Student: What is the starting design, and how does it sit?

Tutor: It is a helical minibinder against a response regulator receiver domain-containing protein from Sphingomonadales. Structures and binding changes here come from a computational model judging predicted interfaces, not from measurement.

Student: Here is the target: MQTFLILEDEPLIAMDLKMAFEDAGYAAVTTIDNSEAISCIEQSNIEGAILDVSLGGGETCRKTADCLSERKIPFILHTGDLDRVGESLRAIDAPVIAKPRPADDVIAALLTLLGSTKPPVETH

And the starting binder: NEEEEILEQLQIFDRMARKIKRGGDPERLRELKELMREYIDQLPPEQKEYFREKFRKILKKLA

Structure prediction before any mutation:
């Protein structure tokens, strides 16, 4: 079963996304900060991620995004503050989705990204 | 605006709770109620009781 990472410090938004993954037949792990997210990436087979840009304490998801990029794990940025993406996450090559957005649409964007990053298979 | 943000969380709760109830998953509904209650309990004292009452009204309609 494919497992996805959610980095989101608002618990209801995190559960909304988790439910959307589970309803689509996937597993999801919710995390609230960079340290927890990075530990999850190191300890599990994470196939993709949704990252809230702005975290508690004035932190951004930068550390988690860098960790995912090093491992070539696709992710999308999920933010209420597009200006902060340009300021803090410069040079991150990931799709950006503005809040609010239905959780089903957010996970669909990630799943589409996964489909476009998989190597072609010999099938017809 | 902190108040707008809290109202958004209540709207998310309401939508999710109705979806879960339609799906017949009482364990997930209980988990969701606990998350919202904990969120409200962390609010500043001047807002806490006001949003507890709004939450209670949503729960009443949900029953």
């Amino acid at each position: 079963m494919q497992t996805f990472l959610i980095l989101e410090d608002e618990p209801l938004i995190a559960m909304d996304l988790k439910m959307a993954f589970e309803d689509a037949g996937y597993a999801a792990v919710t995390t609230i900060d960079n340290s927890e997210a990075i530990s999850c990436i190191e300890q599990s087979n994470i196939e993709g991620a949704i990252l809230d840009v702005s975290l508690g304490g004035g932190e951004t998801c930068r550390k988690t995004a860098d960790c995912l990029s090093e491992r070539k794990i696709p992710f999308i940025l999920h933010t209420g503050d597009l200006d902060r993406v340009g300021e803090s996450l410069r040079a991150i090559d990931a799709p950006v989705i503005a809040k609010p957005r239905p959780a089903d649409d957010v996970i669909a964007a990630l799943l589409t990204l996964l489909g476009s990053t998989k190597p072609p298979v010999e099938t017809h | 605006n902190e108040e707008e943000e809290i109202l958004e969380q209540l709207q998310i709760f309401d939508r999710m709770a109705r979806k879960i109830k339609r799906g017949g998953d009482p364990e997930r509904l209980r988990e969701l109620k606990e998350l919202m209650r904990e969120y409200i309990d962390q609010l500043p004292p001047e807002q806490k009781e006001y949003f507890r009452e709004k939450f209670r009204k949503i729960l009443k309609k949900l029953a």

Tutor: The binder's first two helices cover a nonpolar patch formed by target P11, L12, M15 and M19. Around it, binder R15, K19 and R28 form salt bridges with target D16, D23 and E22, respectively. Each round edits the best design so far, the reference.

Student: What does I to L at position 20 do?

Tutor: It ranks about the same. Either side chain rests against target M19, though binder R28 loses contact with target M15. The starting design remains the reference.

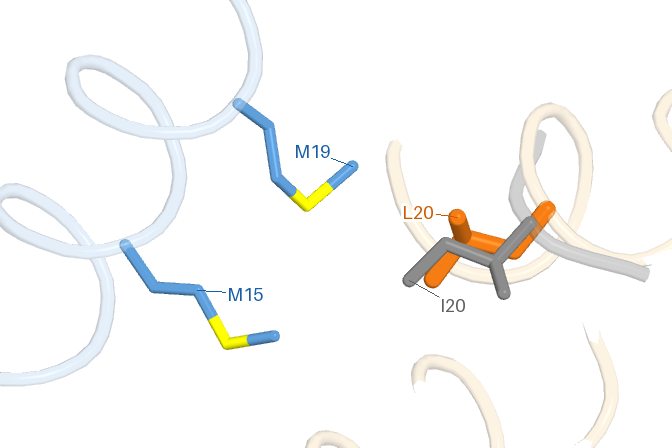
I to L at position 20 near target M15 and M19, with the old side chain gray, the new orange and target residues blue. Dashes in these pictures mark polar contacts in a single prediction; some don't hold up in repeat predictions, and the text doesn't count them.

Student: And K to L at position 19?

Tutor: Predicted binding is far weaker, and the edit is dropped. Leucine cannot replace lysine's salt bridge to target D23, a likely cause, though the variant has no reliable placement to inspect.

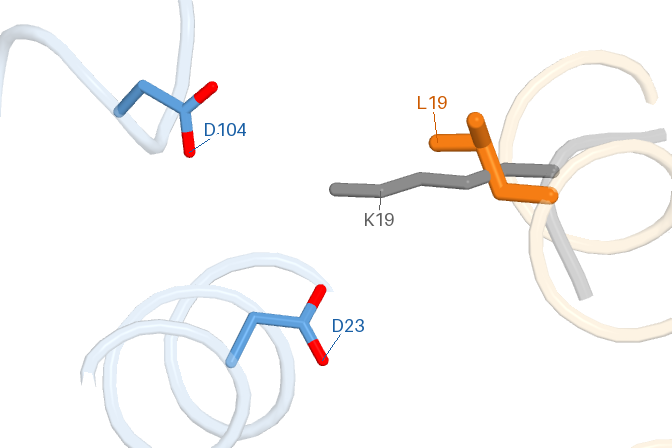
K to L at position 19, with target D23 and D104.

Student: What about E to Y at position 31 with L to E at position 32?

Tutor: The pair ranks far worse and is discarded. Binder E31 has no steady contact, while L32 lies against target M15. A charge beside that methionine may be costly, but the pose is uncertain and neither edit is isolated.

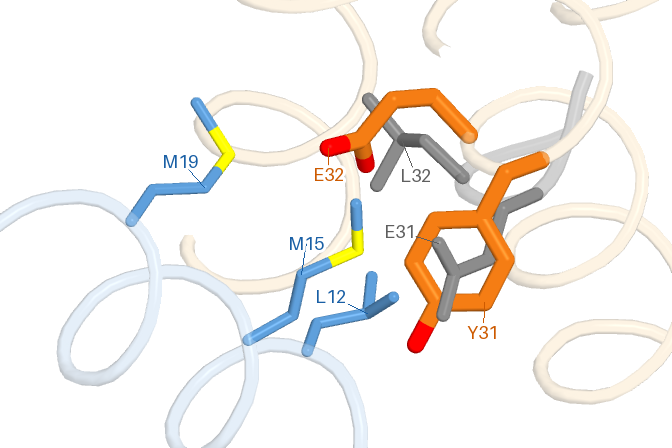
L to E at position 32 and E to Y at position 31, laid onto the earlier pose, with target L12, M15 and M19.

Student: E to L at position 5, R to Y at position 28 and Y to N at position 39?

Tutor: Predicted affinity falls, so the reference stands. Binder E5 sits near the like-charged target E10, which Y39 grazes. Any relief from removing that repulsion may be outweighed by losing R28's bridge to target E22, but no dependable pose emerges.

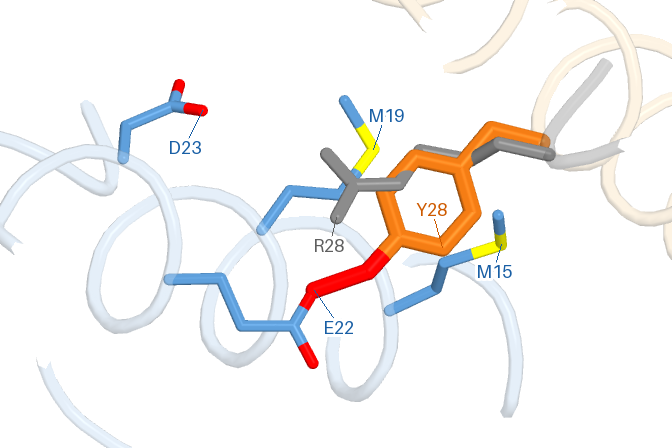
R to Y at position 28, with target M15, M19, E22 and D23.

Student: M to A at position 16 with R to L at position 28?

Tutor: These are strongly disfavored by the calculation and left behind. Binder M16 reaches target L12, M15, D16 and M19, probably beyond alanine's span, and R28's charge also goes. The placement is unclear, as is each edit's share.

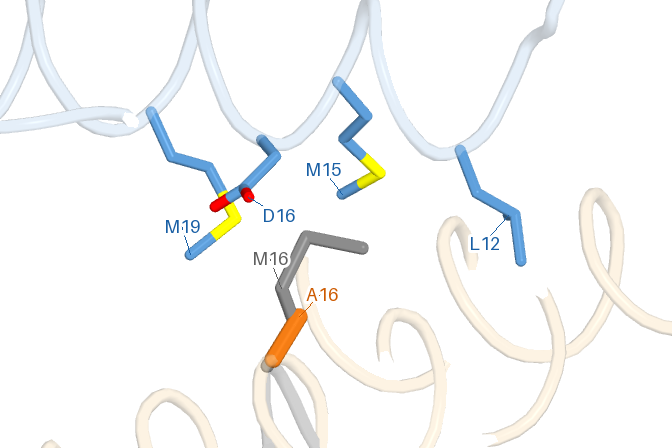
M to A at position 16, laid onto the earlier pose, with target L12, M15, D16 and M19.

Student: And R to A at position 28 alone?

Tutor: It ranks far worse and is dropped. The model cannot settle on a pose, but this isolates the arginine, which plausibly serves twice: its stem lies along target M15 and its tip pairs with target E22.

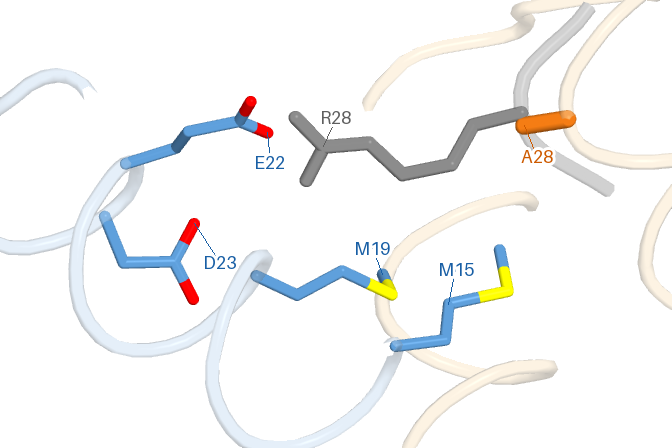
R to A at position 28, with target M15, M19, E22 and D23.

Student: L to A at position 32 with L to D at position 35?

Tutor: Predicted binding is essentially unchanged, so the reference stays. Binder A32 only brushes target L12 and M15, while D35 keeps the contact with target P11 and adds L12. Binder Q9 loses target L12, and R28 loses target M15. The contacts don't explain why this is tolerated.

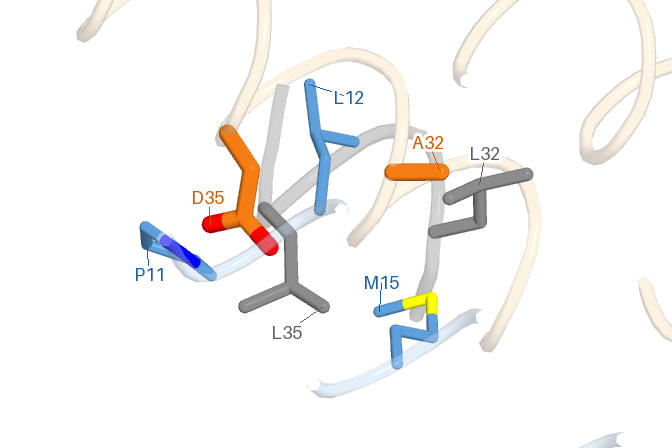
L to D at position 35 and L to A at position 32, with target P11, L12 and M15.

Student: R to Y at position 28 with Y to L at position 39?

Tutor: This ranks worse and is set aside. Binder Y39 has little target contact to lose, so suspicion falls on the missing bridge to target E22, though the pose is unresolved.

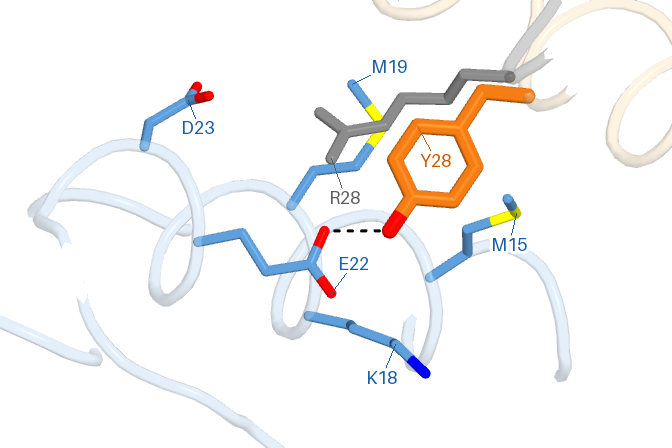
R to Y at position 28, with target M15, K18, M19, E22 and D23.

Student: R to K at position 15, M to F at position 36 and Y to F at position 50?

Tutor: Predicted affinity falls sharply, and none is kept. Binder R15 pairs with target D16, M36 touches target L12, and Y50, on the third helix, has no steady contact. A rigid ring at 36 might fit poorly, but without a trustworthy pose that is a guess.

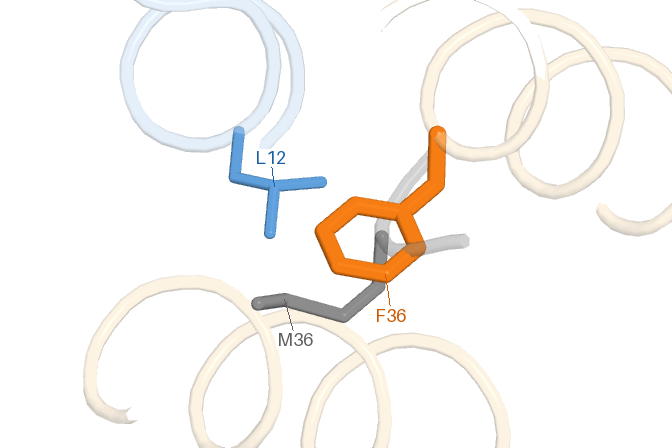
M to F at position 36, with target L12.

Student: L to R at position 35?

Tutor: The calculation strongly disfavors it, so leucine stays. A long, positive side chain may be ill suited to leucine's place against target P11, though the new arrangement is uncertain. Charge in general isn't the explanation, since aspartate is tolerated alongside A32.

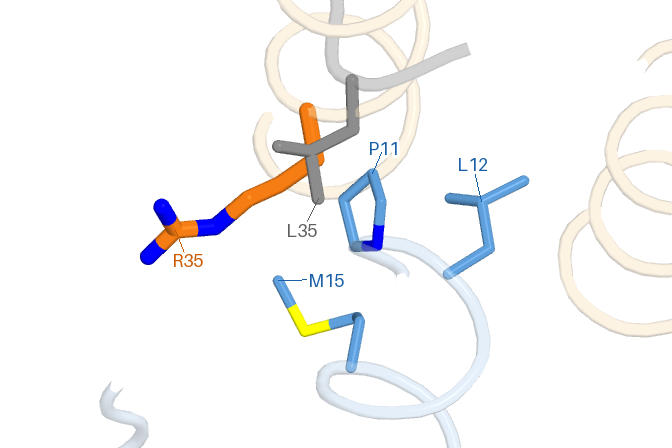
L to R at position 35, with target P11, L12 and M15.

Student: M to L at position 16?

Tutor: Predicted binding is far stronger, making this the new reference. Leucine keeps target M15, D16 and M19 but gives up L12. Binder F13 and L32 now meet target L12, and Q9 hydrogen-bonds to its backbone. The shorter, branched side chain may let its neighbors settle closer.

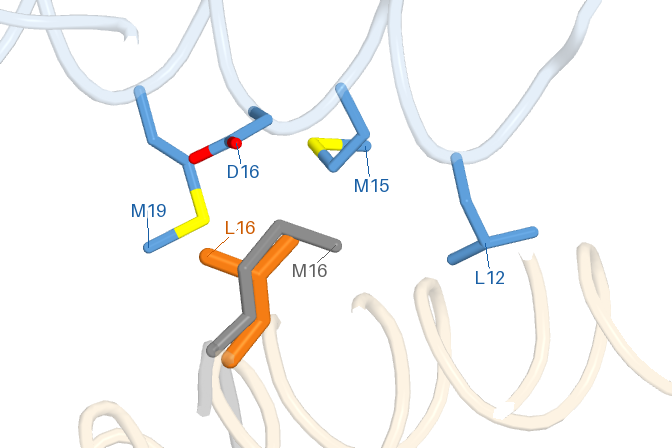
M to L at position 16, with target L12, M15, D16 and M19.

Student: R to K at position 15 by itself?

Tutor: Predicted binding is reduced, so arginine stays. Lysine still bridges to target D16, but binder L32 loses target L12 and L35 loses target M15. Arginine's longer reach and broader tip may hold the helices in a better position.

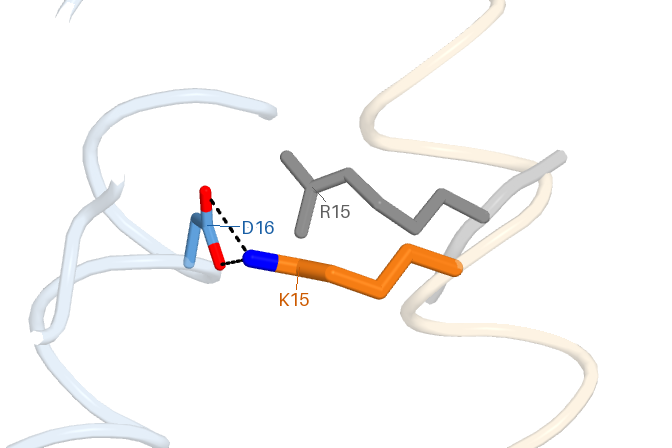
R to K at position 15, with target D16.

Student: And R to K at position 15 with L to I at position 35?

Tutor: That ranks worse too, and is dropped. The bridge to target D16 persists, while position 35 shifts from target M15 to P11 and L12. Lysine alone is disfavored, so isoleucine need not be at fault.

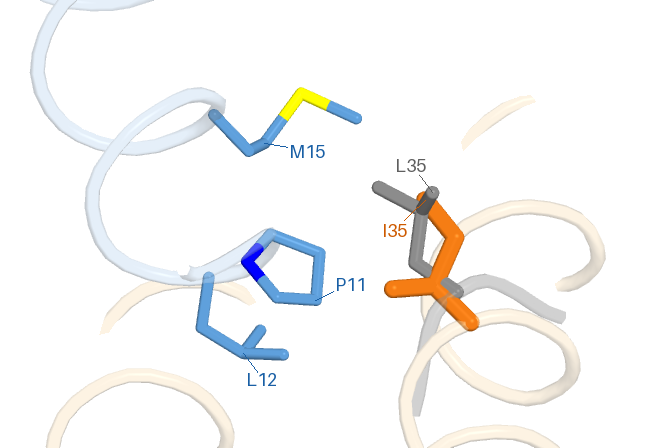
L to I at position 35, with target P11, L12 and M15.

Student: E to N at position 8, Q to H at position 9 and A to Q at position 63?

Tutor: Predicted affinity rises, and all three enter the reference. Binder H9 stays against target L12 but trades the backbone hydrogen bond for one to target E10. Binder N8 newly skims target P100, and Q63 makes no steady contact. Binder L35 moves from target M15 to P11, while F13 and Y39 loosen from target L12 and P11, respectively. The new bond may help, as may shedding negative charge near an acidic surface, but neither is isolated.

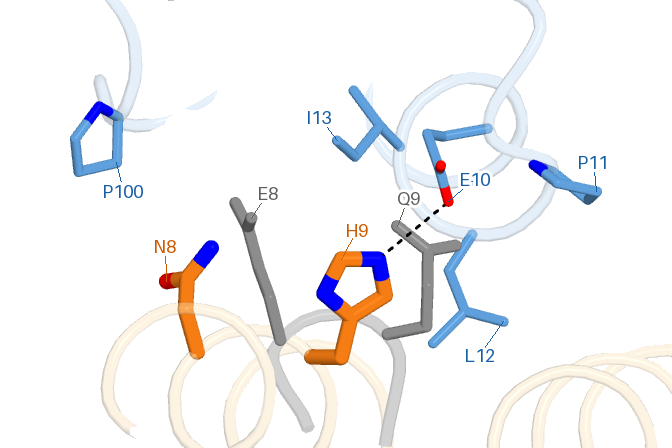
Q to H at position 9 and E to N at position 8, with target E10, P11, L12, I13 and P100.

Student: R to Y at position 15, L to A at position 32 and L to V at position 35?

Tutor: They rank far worse and are discarded. Binder Y15 hardly reaches target D16, so the salt bridge is gone. Binder A32 and V35 still touch the nonpolar patch, but H9 loses target L12 and I12 loses target D16. The missing bridge is a plausible cause, though the smaller side chains may contribute.

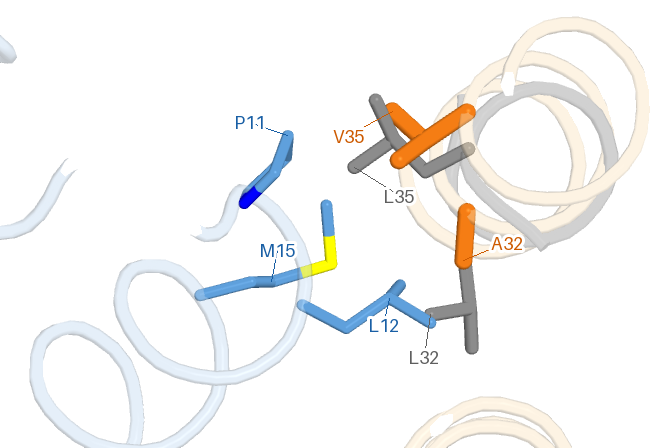
L to V at position 35 and L to A at position 32, with target P11, L12 and M15.

Student: I to L at position 20 with L to I at position 35?

Tutor: Predicted binding is improved, and both join the reference. Binder L20 keeps target M19, while I35 covers target L12 as well as P11. That wider coverage may help, but L20's earlier neutral result comes from a different background, so the credit stays with the pair.

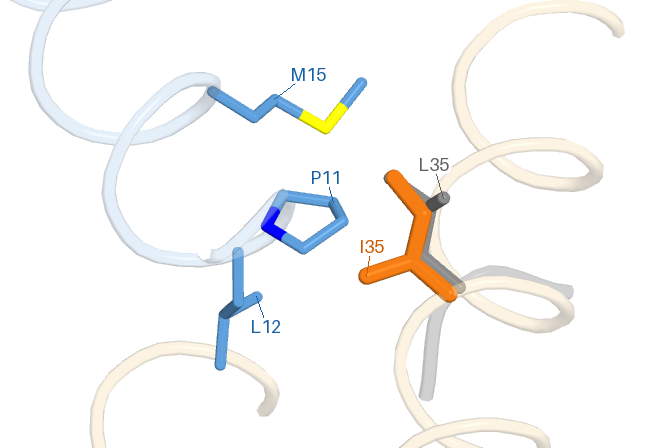
L to I at position 35, with target P11, L12 and M15.

Student: F to Y at position 13 with L to F at position 32?

Tutor: Predicted binding is much weaker, so the reference holds. Binder Y13 presses closer to target L12, and F32 stays on target M15. Binder L16 swaps target M19 for L12, while R28 gains target M19 and N8 closes on target P100. The added bulk may disturb the fit, but the contacts don't clearly explain the loss.

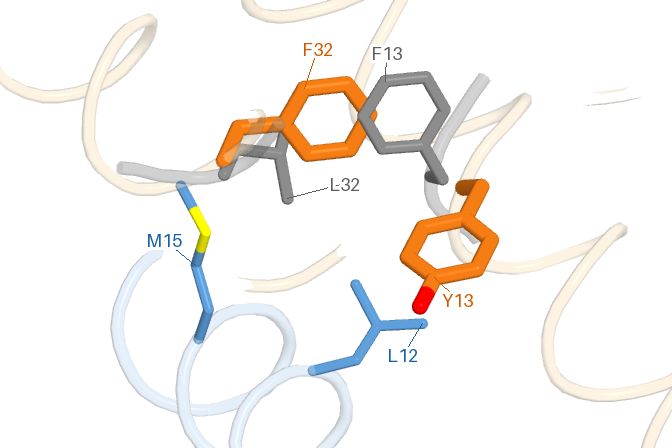
L to F at position 32 and F to Y at position 13, with target L12 and M15.

Student: Which design is best overall?

Tutor: The one carrying N8, H9, L16, L20, I35 and Q63. It ranks far better than the start, with a confidently predicted interface.

Its sequence is: NEEEEILNHLQIFDRLARKLKRGGDPERLRELKEIMREYIDQLPPEQKEYFREKFRKILKKLQ

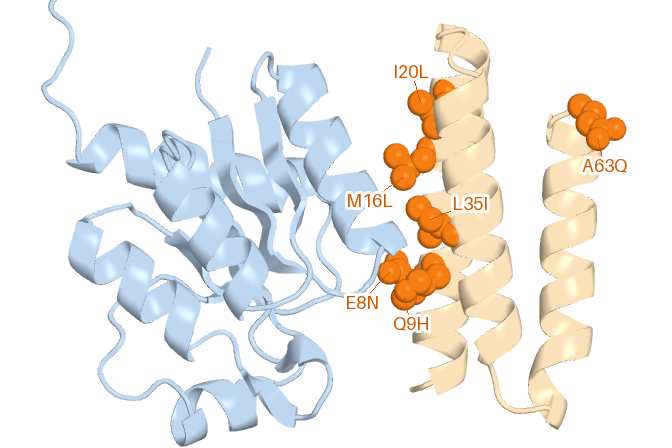
The final complex, with the target pale blue, the binder pale orange and side chains that differ from the start as orange spheres.

Student: So what does this target want from a binder?

Tutor: The predictions favor medium-sized aliphatic side chains over its nonpolar patch, ringed by positive charges. The clearest gain is leucine at binder position 16, against target M15, D16 and M19. Around it, binder I12 covers target L12, L20 meets target M19, L32 meets target M15, and I35 spans target P11 and L12. Binder H9 offers a hydrogen bond to target E10, although its support, like that for L20 and I35, comes from combined edits.

At the rim, the predictions favor binder R15, K19 and R28 opposite target D16, D23 and E22. They disfavor removing those charges, using lysine at 15 or putting arginine at 35. Alanine at 16, glutamate at 32 and phenylalanine at 32 or 36 also look risky, though each appears only alongside other edits.